# Antibody Recognition of an NFACT RNA-Binding Domain-Containing Protein

The target is an NFACT RNA-binding domain-containing protein from a viral metagenome.

Target sequence: MYTEVFNGNYHIRLGKKQQENDNIIRTSPQTALWFHLKDFPSAHAVVTNIVKPGVYDKEVIIRAASLVKDNAKQGVNNLQKLSVNYLPIKNVKRTEIPGQVILTKTPKTIHI

Starting antibody Fv, heavy chain (H:) then light chain (L:), each numbered sequentially from its own first residue: VH: QVQLVQSGAEVKKPGSSVKVSCKVSGGSIRKGFTNWVRQAPGQGLEWMGRIIAFYGDTNYAQKFQGRVTITADESTSTAYMELSSLRSEDTAVYYCARMVNTSGLGIWGQGTMVTVSS VL: DIQMTQSPSSLSASVGDRVTITCQASQDIKFYLNWYQHKPGKAPNLLISDADTLHTGVPSRFSGSGSGTHFTFTISSLQPEDIATYYCQHDFNINLLTFGQGTKLEIK

Folding the sequences together gives this model.
């Protein structure tokens, strides 16, 4: 599992395997921000604001999306302008299929 | 549930072409990527190529480069594999298979038998 | 090209035996290795993804391990319905997916 402190107030976690991805979702606050490729299998990333829960700036959103892209499989991470979905953990539900989620609201999308 | 439904069995003569369809039912062909895998009698599984439908991006195994064309039609949610200049050794069962949200080819079509005989 | 070599090519074992199949990659593929079961007349069936993750609905007697270039697939207690050909396959690079040559498993 990859962990990073970004700008002193954000904790970013990125799962490298399906079990880590499920654990990150299960153990994250409901206000944490979840990131995943829109159209491909990918690592899951979660950003937590450890100072002001639920508040996220553009810089941390770009950083988390970039981490998801950079950790995608070869051939995917080289695609032009990958779409990365993000939304609060409260709207991300795990299924019985490892690594699969259902989104209960329309995610925001960033293109990188 | 997502299902892949392939076109029916075909009998072809050497030198001709075959085009096999793979319809994605209950999901979007746009997500993930679609692969084509074949198995000749008495042989192992052989990857032929894949398409990322959204980008129109294809890649083929070197063995099939120049003879295989993989396409997708988003409006009908259907992928196609066309193999040209058929030989008897192209006699095989042809599968479409997809990788979408999780690693591994988790969703397979039922297979299409293609027989090439003089 | 990444070549995948399975050992053994065929295997005969008794019901209840522990069965082990290995897969060697020609280069480092990290954990991006999958295992499939293929029975005659049926489509291949994904058993294990990412070296060690059991696919939904797959019995717990199936397991996988390994990383880098050496991977192991195990059936802890062989059942009659496990007669099949087993394939490893990498998806390290989506521009080239390679299957191993297969291991034919028979009941003795």
């Amino acid at each position: 599992m990859y962990t990073e402190v970004f700008n002193g107030n954000y904790h970013i976690r990125l799962g490298k395997k399906q079990q880590e991805n499920d654990n990150i979702i299960r153990t994250s606050p409901q206000t944490a921000l979840w990131f995943h490729l829109k159209d491909f299998p990918s690592a899951h990333a979660v950003v937590t604001n450890i100072v002001k829960p639920g508040v996220y700036d553009k810089e941390v959103i770009i950083r988390a999306a970039s981490l998801v892209k950079d950790n995608a499989k070869q051939g995917v991470n080289n695609l032009q302008k990958l779409s990365v979905n993000y939304l609060p953990i409260k709207n991300v539900k795990r299924t019985e299929i490892p690594g699969q989620v259902i989104l209960t609201k329309t995610p925001k999308t960033i293109h990188i | 549930q997502v299902q892949l439904v392939q076109s029916g069995a075909e009998v072809k003569k050497p030198g001709s072409s075959v085009k096999v369809s793979c319809k994605v039912s209950g999901g979007s062909i746009r997500k993930g990527f679609t692969n084509w895998v074949r198995q000749a009698p008495g042989q192992g599984l052989e990857w032929m190529g894949r398409i990322i439908a959204f980008y129109g991006d294809t890649n083929y195994a070197q063995k099939f480069q120049g003879r295989v064309t993989i396409t997708a039609d988003e409006s009908t949610s259907t992928a196609y594999m066309e193999l040209s200049s058929l030989r008897s050794e192209d006699t095989a069962v042809y599968y479409c298979a997809r990788m979408v949200n999780t690693s591994g080819l988790g969703i397979w079509g039922q297979g299409t038998m293609v027989t090439v005989s003089s | 090209d990444i070549q995948m070599t399975q050992s053994p090519s065929s295997l005969s074992a008794s019901v209840g035996d522990r069965v082990t199949i290995t897969c060697q990659a020609s280069q480092d593929i990290k954990f991006y290795l999958n295992w499939y079961q293929h029975k005659p007349g049926k489509a291949p069936n994904l058993l294990i993804s990412d070296a060690d993750t059991l696919h939904t609905g797959v019995p717990s007697r199936f397991s996988g391990s390994g990383s880098g270039t050496h991977f192991t697939f195990t059936i802890s207690s062989l059942q009659p319905e496990d007669i099949a050909t087993y394939y490893c396959q990498h998806d390290f690079n989506i521009n080239l997916l390679t299957f191993g040559q297969g291991t034919k498993l028979e009941i003795k």

Every structure and binding effect described here is a computed prediction; none has been measured in a laboratory.

## CDR-L3 and CDR-H3 near target Lys73

The first template is the starting design itself. The first mutant carries L:p.Asp91Gln, in CDR-L3. In the template, L:Asp91 forms a salt bridge with target Lys73.

The mutant is predicted to bind more weakly, so the template stays. The model finds no trustworthy placement for L:Gln91, and no new contacts can be read. A likely reason is charge: glutamine is polar but neutral, so it cannot replace the salt bridge to a lysine.

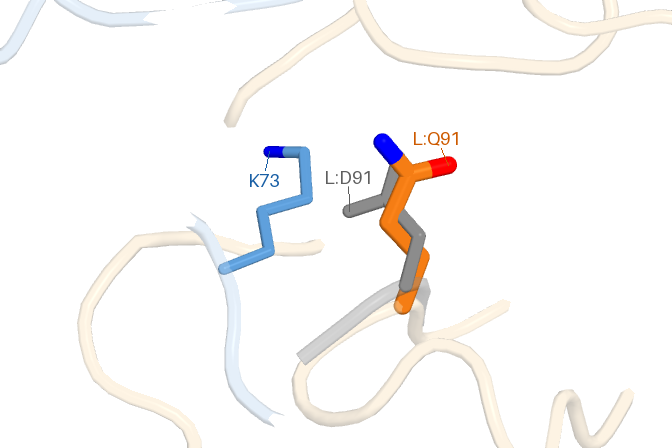
Close-up of L:p.Asp91Gln beside target Lys73, with the old side chain in gray, the new one in orange and the target residue in blue. These views use one predicted model apiece and draw its polar contacts as dashes; the discussion ignores those that don't recur across predictions.

The next mutant combines two substitutions, H:p.Ser103Arg in CDR-H3 and L:p.Ser49Ala in the light-chain framework. H:Ser103 hydrogen-bonds to target Lys73, while L:Ser49 has no steady contact with the target.

Computed binding goes down, and the template is kept. Neither new residue is placed reliably. Arginine brings a positive charge towards a positively charged lysine, which probably hurts, but the two substitutions were made together and this mutant cannot separate them.

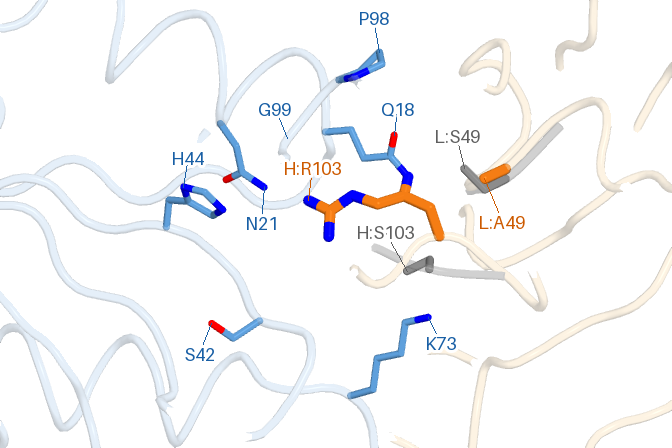
Close-up of H:p.Ser103Arg and L:p.Ser49Ala, with target residues including Gln18, Lys73 and Pro98.

## CDR-H1 and CDR-H2 near target Asp39 and Phe40

H:p.Phe33Leu changes one hydrophobic residue of CDR-H1 to another. In the template, H:Phe33 makes only slight contact with target Phe40.

This mutant is predicted to bind more tightly and becomes the new template. H:Leu33 now packs against target Phe40, although L:Thr53 loses its packing on target Pro98. The smaller, still hydrophobic leucine may simply fit better against the phenylalanine.

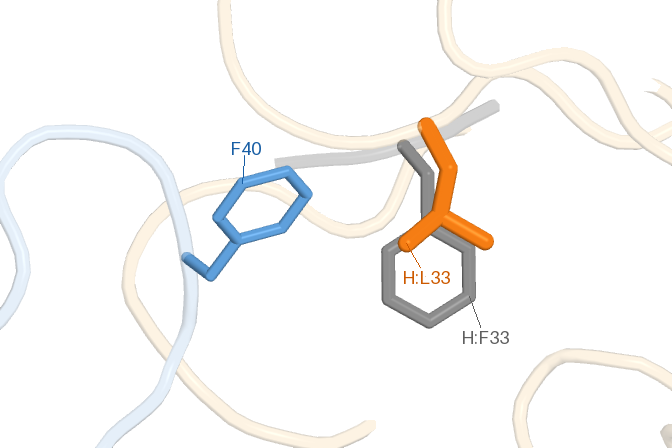
Close-up of H:p.Phe33Leu beside target Phe40.

Two substitutions come together in the next mutant: H:p.Lys31Arg in CDR-H1 and H:p.Phe54Gln in CDR-H2. H:Lys31 packs against target Asp39. H:Phe54 has no steady partner on the target.

The pair is expected to help a great deal, and it is carried forward as the template. H:Arg31 keeps its packing on target Asp39, adds a salt bridge to it, and hydrogen-bonds to the backbone of target Lys38. H:Gln54 hydrogen-bonds to target Asp39. Extra polar and charged contacts with an acidic residue are a plausible source of the gain, but its division between the two substitutions is unknown.

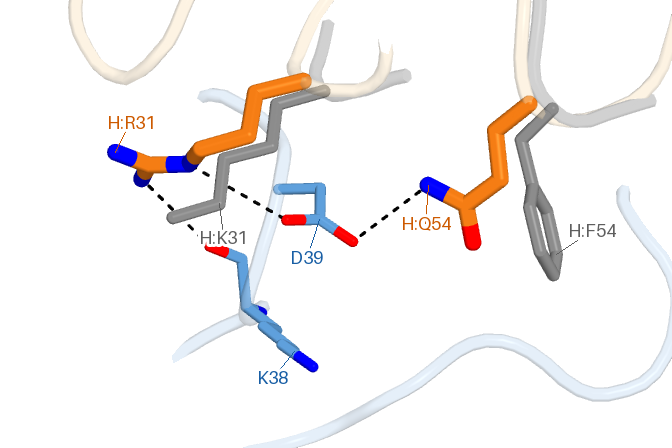
Close-up of H:p.Lys31Arg and H:p.Phe54Gln beside target Lys38 and Asp39.

H:p.Arg31Asn returns to one of those two positions. It replaces the arginine that packs on target Asp39, forms a salt bridge with it and hydrogen-bonds to the backbone of target Lys38.

Predicted binding is about the same, so the template does not change. H:Asn31 still packs on target Asp39, but the salt bridge and the hydrogen bond are gone. With H:Gln54 present, the charge at position 31 appears to add little. That hints that H:Gln54 matters more in the earlier pair, without proving it.

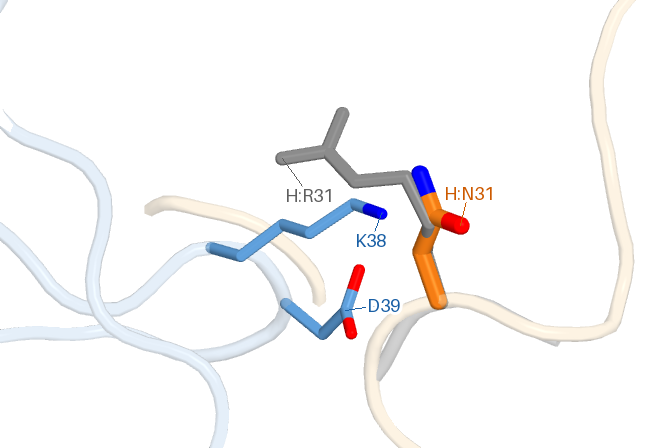
Close-up of H:p.Arg31Asn beside target Lys38 and Asp39.

## The light-chain loops, with CDR-H2 and CDR-H1

L:p.Asp91Arg goes back to CDR-L3, where L:Asp91 still forms its salt bridge with target Lys73.

The mutant is expected to be a much weaker binder, and it is set aside. No reliable position emerges for L:Arg91. The substitution reverses the charge, so attraction to target Lys73 would probably turn into repulsion.

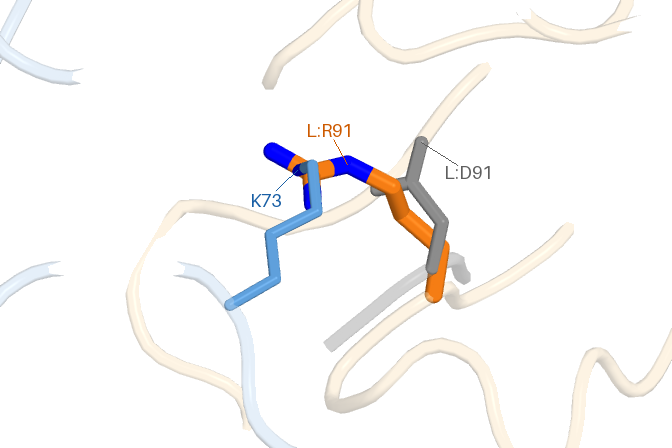
Close-up of L:p.Asp91Arg beside target Lys73, with the mutant laid onto the earlier design's pose.

H:p.Tyr55Phe, in CDR-H2, removes a single hydroxyl group. H:Tyr55 packs on target Phe40 and Leu79.

Predicted binding is essentially unchanged, and the template remains. H:Phe55 packs on the same two target residues. This suggests that the aromatic ring does most of the work here and that the hydroxyl contributes little.

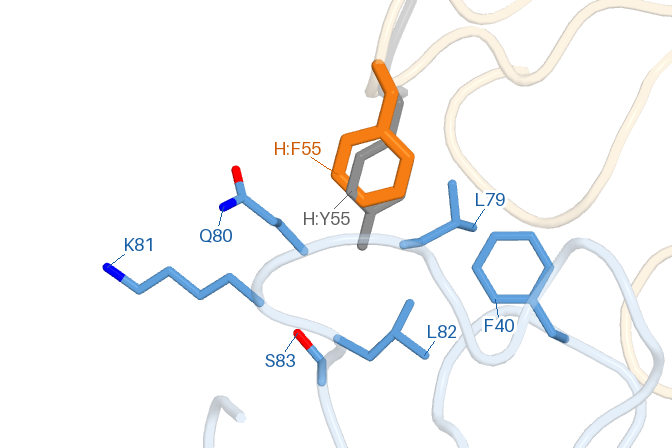
Close-up of H:p.Tyr55Phe with target residues including Phe40, Leu79 and Lys81.

L:p.Phe92Tyr makes the opposite exchange in CDR-L3, adding a hydroxyl. The contact listed for L:Phe92 in the template is a hydrogen bond between its backbone and that of target Gln74.

The computed effect is neutral, so the template stays in place. L:Tyr92 keeps the backbone hydrogen bond, and its side chain also hydrogen-bonds to and packs on target Gln74. Why these additions bring no predicted benefit is not clear from the contacts.

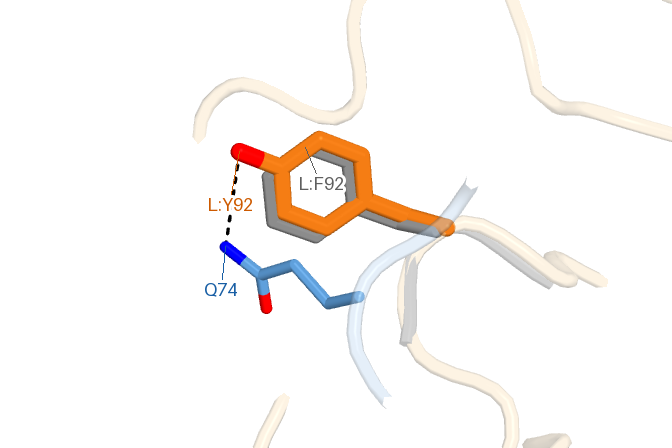
Close-up of L:p.Phe92Tyr beside target Gln74.

The next mutant pairs L:p.Asp50Asn in CDR-L2 with L:p.Asp91Tyr in CDR-L3. L:Asp50 hydrogen-bonds to target Gln18, and L:Asp91 forms the salt bridge with target Lys73.

The pair is expected to hurt binding badly, and the template is retained. Neither new residue can be placed with confidence. Tyrosine is neutral and cannot form the salt bridge, which fits the loss. The effect of L:p.Asp50Asn remains unknown, because it was not tried alone.

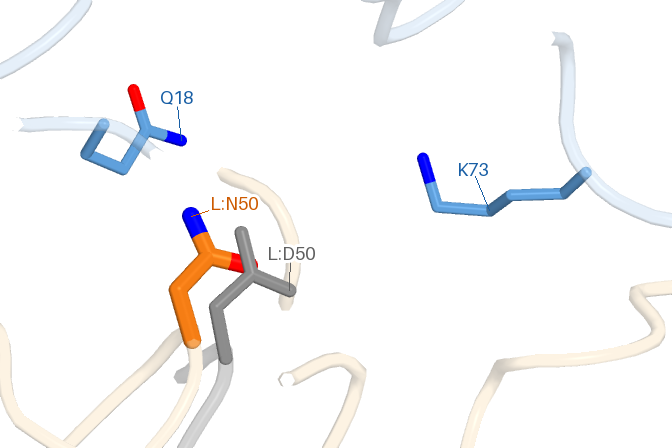
Close-up of L:p.Asp50Asn, with target Gln18 and Lys73.

H:p.Gly32Val adds a branched side chain to a CDR-H1 residue that has none. The backbone of H:Gly32 hydrogen-bonds to the backbone of target Asp39.

This mutant is predicted to bind far more weakly, and the template continues. The model gives no dependable placement for H:Val32. The likeliest explanation is size: a bulky side chain may not be tolerated where the backbone sits this close to the target.

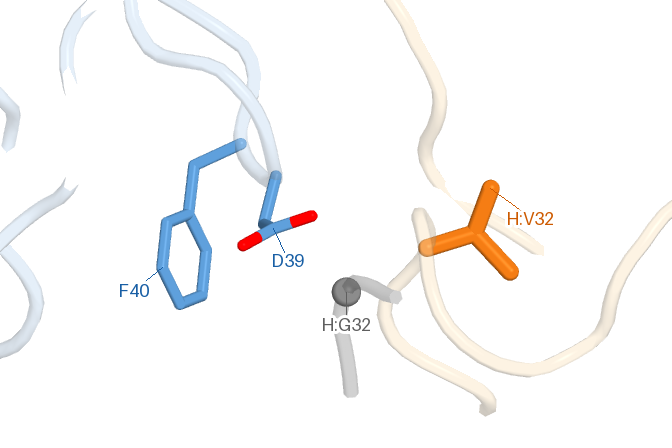
Close-up of H:p.Gly32Val beside target Asp39 and Phe40.

## CDR-H3 near target Pro41 and Lys73

H:p.Ser103Tyr puts a large aromatic residue where a small polar one stood. H:Ser103 hydrogen-bonds to target Lys73.

Predicted binding is improved, and this mutant becomes the template. H:Tyr103 packs on target Pro41, Lys73 and Val76, and hydrogen-bonds to the backbone of target Pro41. Contacts shift elsewhere too. H:Leu33 packs on target Phe40, H:Asp57 packs on target Leu79, and H:Tyr55 hydrogen-bonds to the backbone of target Lys81. In exchange, H:Arg31 loses its salt bridge and its hydrogen bond, and H:Met99 no longer packs on target Pro41. The larger surface of tyrosine probably accounts for part of the gain.

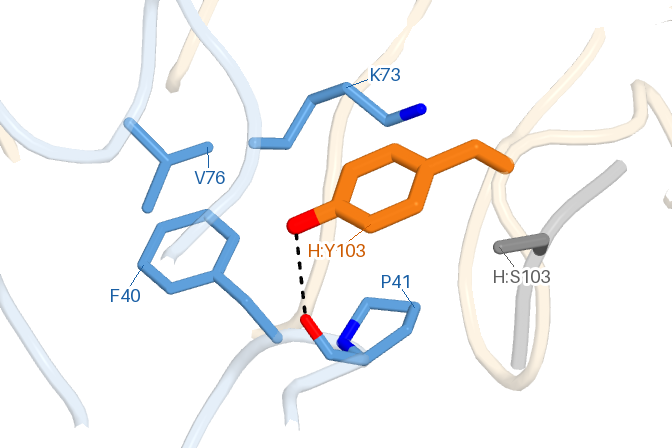
Close-up of H:p.Ser103Tyr with target Phe40, Pro41, Lys73 and Val76.

H:p.Tyr103Arg tests the same position in the new template, replacing the tyrosine that packs on target Pro41, Lys73 and Val76 and hydrogen-bonds to the backbone of target Pro41.

Computed binding goes down sharply, so the tyrosine stays. H:Arg103 has no credible placement. Arginine is long enough to reach the target, but it is positively charged and lacks an aromatic ring, which is a poor match for a site containing target Lys73. Here arginine is the only change, so the predicted loss belongs to it.

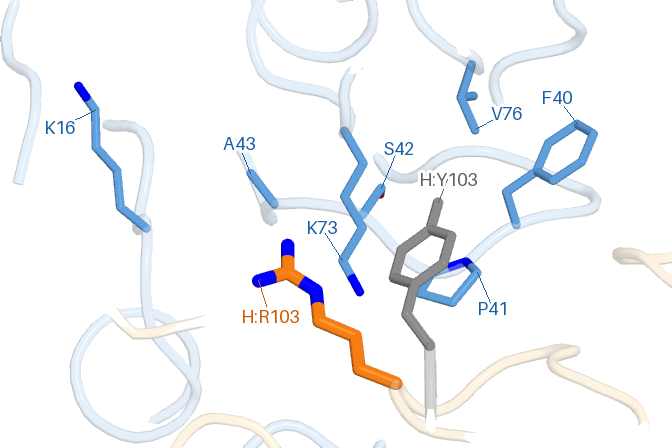
Close-up of H:p.Tyr103Arg with target residues including Pro41, Lys73 and Val76.

## CDR-L2, CDR-H2 and CDR-L3

L:p.Thr53Gly strips the side chain from a CDR-L2 residue. In the current template, L:Thr53 hydrogen-bonds to target Gln18 and packs on it.

Predicted binding is much the same without it, and the template is unaltered. L:Gly53 has no steady contact with the target. The threonine's contacts with target Gln18 therefore seem to contribute little.

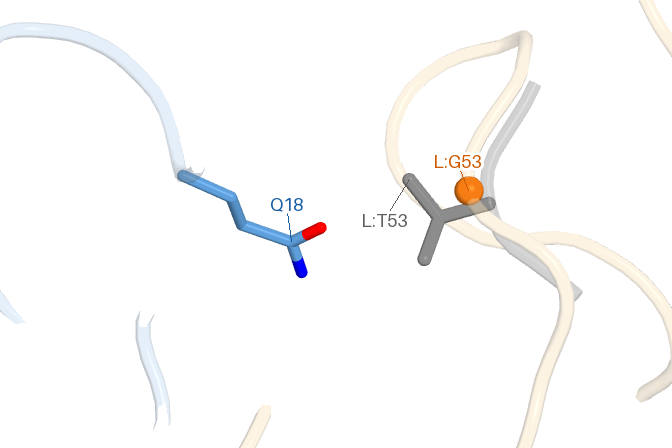
Close-up of L:p.Thr53Gly beside target Gln18.

H:p.Tyr55Asp replaces an aromatic side chain in CDR-H2 with a short acidic one. H:Tyr55 packs on target Phe40 and Leu79 and hydrogen-bonds to the backbone of target Lys81.

The mutant is expected to be a weaker binder, and it is not carried forward. H:Asp55 makes only slight contact with target Leu79. H:Gln54 gains packing on target Asp39, but H:Arg31 loses its own packing there, H:Asp57 no longer packs on target Leu79, and L:Thr53 loses its hydrogen bond to target Gln18. A small charged group is a poor substitute for an aromatic ring against hydrophobic residues, which probably explains most of the drop.

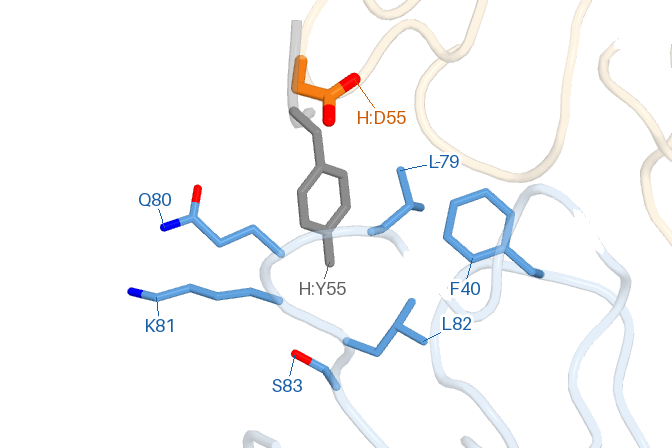
Close-up of H:p.Tyr55Asp with target residues including Phe40, Leu79 and Lys81.

L:p.Phe92Tyr is now tried again, this time in the template that carries H:Tyr103. Here L:Phe92 only grazes target Lys73 and Gln74.

Once more, predicted binding does not move appreciably, and the template holds. L:Tyr92 grazes the same two target residues. With so little contact before or after, a small effect is unsurprising.

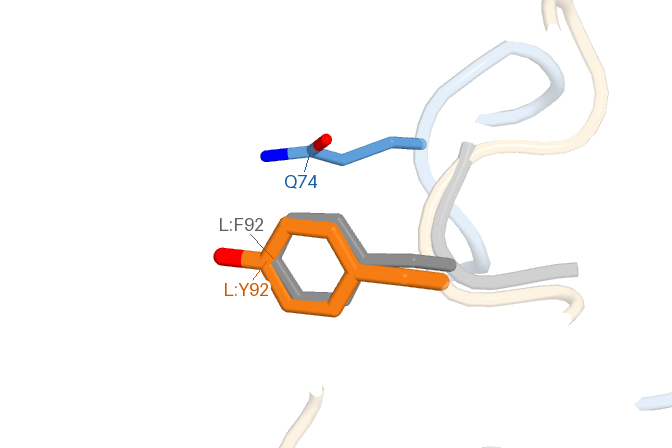
Close-up of L:p.Phe92Tyr beside target Gln74.

H:p.Tyr55Phe also returns in this template. The test is sharper now, because H:Tyr55 hydrogen-bonds to the backbone of target Lys81 as well as packing on target Phe40 and Leu79.

The mutant is predicted to bind about as well as the template, which is left as it was. H:Phe55 gives up the hydrogen bond but packs on target Leu82 in addition to Phe40 and Leu79. L:Thr53 also loses its hydrogen bond to target Gln18. The ring again appears to matter more than the hydroxyl.

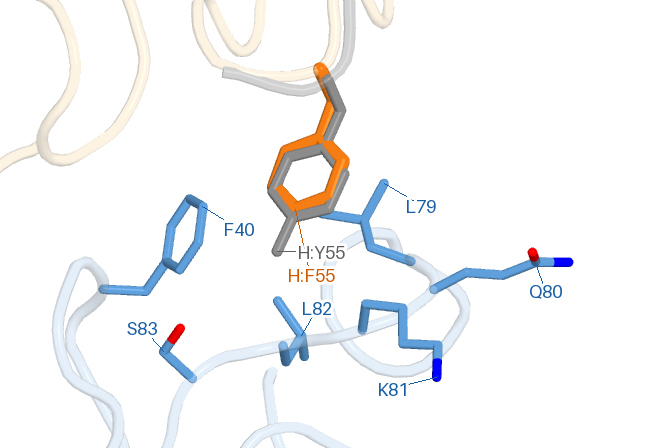
Close-up of H:p.Tyr55Phe with target residues including Phe40, Leu79, Lys81 and Leu82.

The next mutant joins L:p.Asp91Lys and L:p.Ile94Thr, both in CDR-L3. L:Asp91 forms a salt bridge with target Lys73 and a hydrogen bond to it through its backbone. L:Ile94 packs on target Lys73, Gly75 and Val76, and its backbone hydrogen-bonds to that of target Gln74.

The pair is predicted to bind more weakly, so the template survives. The modelled antibody also sits differently on the target. L:Lys91 packs on target Asn7 and Gly8, shares a backbone hydrogen bond with Gly8 and hydrogen-bonds to Asn9. L:Thr94 makes only passing contact with target Glu4, Val5, Phe6 and Arg63. Repulsion between L:Lys91 and target Lys73 may disfavor the original arrangement, but losing the hydrophobic L:Ile94 could contribute as well.

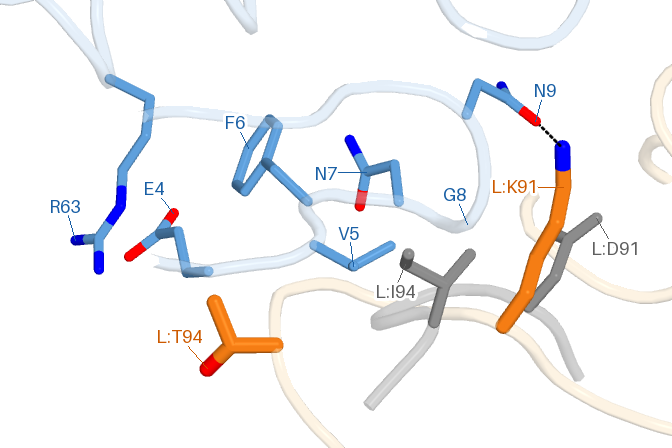
Close-up of L:p.Asp91Lys and L:p.Ile94Thr, with the old binder laid onto the new pose and target residues including Asn7, Gly8 and Asn9.

## CDR-H1 near target Asp39

H:p.Arg31Pro replaces a long charged side chain with a compact ring. In this template, H:Arg31 packs on target Asp39.

Predicted binding is again level with the template, which is not replaced. H:Pro31 scarcely meets target Asp39, while the neighboring H:Arg30 forms a salt bridge with it. L:Thr53 loses its hydrogen bond to target Gln18. Like the asparagine mutant, this one suggests that position 31 does not depend on a particular side chain.

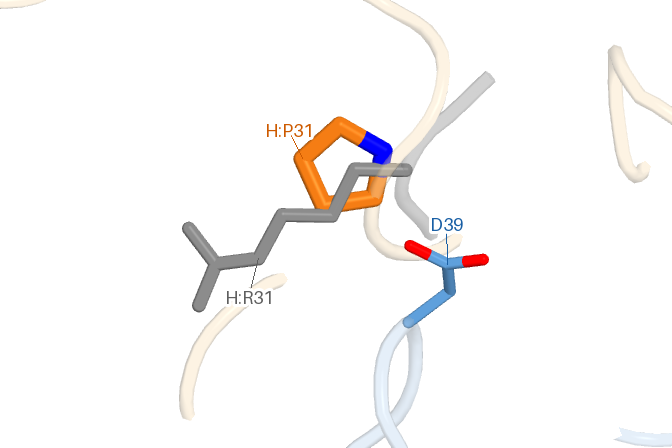
Close-up of H:p.Arg31Pro beside target Asp39.

## The best design

The best design overall is the mutant that introduced H:Tyr103. It differs from the starting design by H:p.Lys31Arg, H:p.Phe33Leu, H:p.Phe54Gln and H:p.Ser103Tyr, and it is predicted to bind far more tightly.

Best design, heavy chain then light chain: VH: QVQLVQSGAEVKKPGSSVKVSCKVSGGSIRRGLTNWVRQAPGQGLEWMGRIIAQYGDTNYAQKFQGRVTITADESTSTAYMELSSLRSEDTAVYYCARMVNTYGLGIWGQGTMVTVSS VL: DIQMTQSPSSLSASVGDRVTITCQASQDIKFYLNWYQHKPGKAPNLLISDADTLHTGVPSRFSGSGSGTHFTFTISSLQPEDIATYYCQHDFNINLLTFGQGTKLEIK

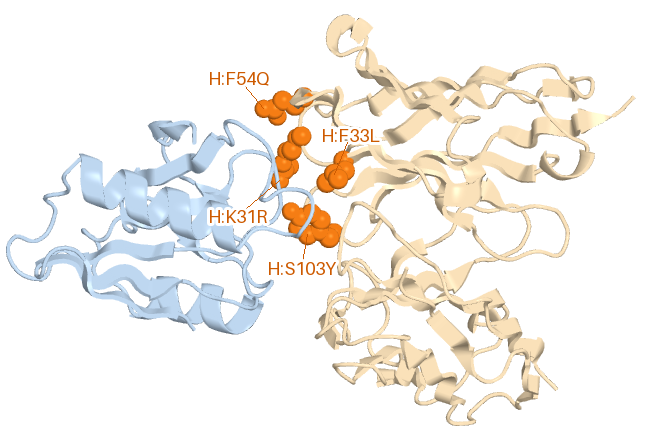
The whole complex of the best design, with the target in pale blue, the binder in pale orange and the side chains that differ from the start as orange spheres.

## What this target wants from a binder

The predictions favor an acidic residue at L:91, opposite target Lys73. Glutamine and arginine are each predicted to weaken binding when tried alone. Tyrosine and lysine also appear in weaker mutants, though each came with a second substitution. Neutral or positive side chains are best avoided here.

At H:103, the predictions favor tyrosine, which offers an aromatic surface to target Pro41, Lys73 and Val76. Serine is predicted to be weaker, and arginine is a poor choice.

H:55 needs an aromatic ring against target Phe40 and Leu79. Tyrosine and phenylalanine are predicted to serve equally well, while aspartate is not. At H:33, leucine is favored over phenylalanine for packing against target Phe40.

H:32 should stay glycine, since valine is predicted to be very damaging beside target Asp39. Glutamine at H:54 is a good candidate for reaching that same aspartate, but it arrived together with H:Arg31, so its own share is unproven. Position H:31 itself is forgiving: arginine, asparagine and proline are predicted to perform alike once H:Gln54 is present.

L:53 and L:92 also tolerate the changes tried, which makes them possible places to adjust other properties. The roles of L:49, L:50 and L:94 remain open, because they were changed only in combination. H:Ile52, which packs on target Phe40 and Leu79, and L:Asp52, which forms a salt bridge with target Lys17, were never varied. Keeping them is the cautious choice.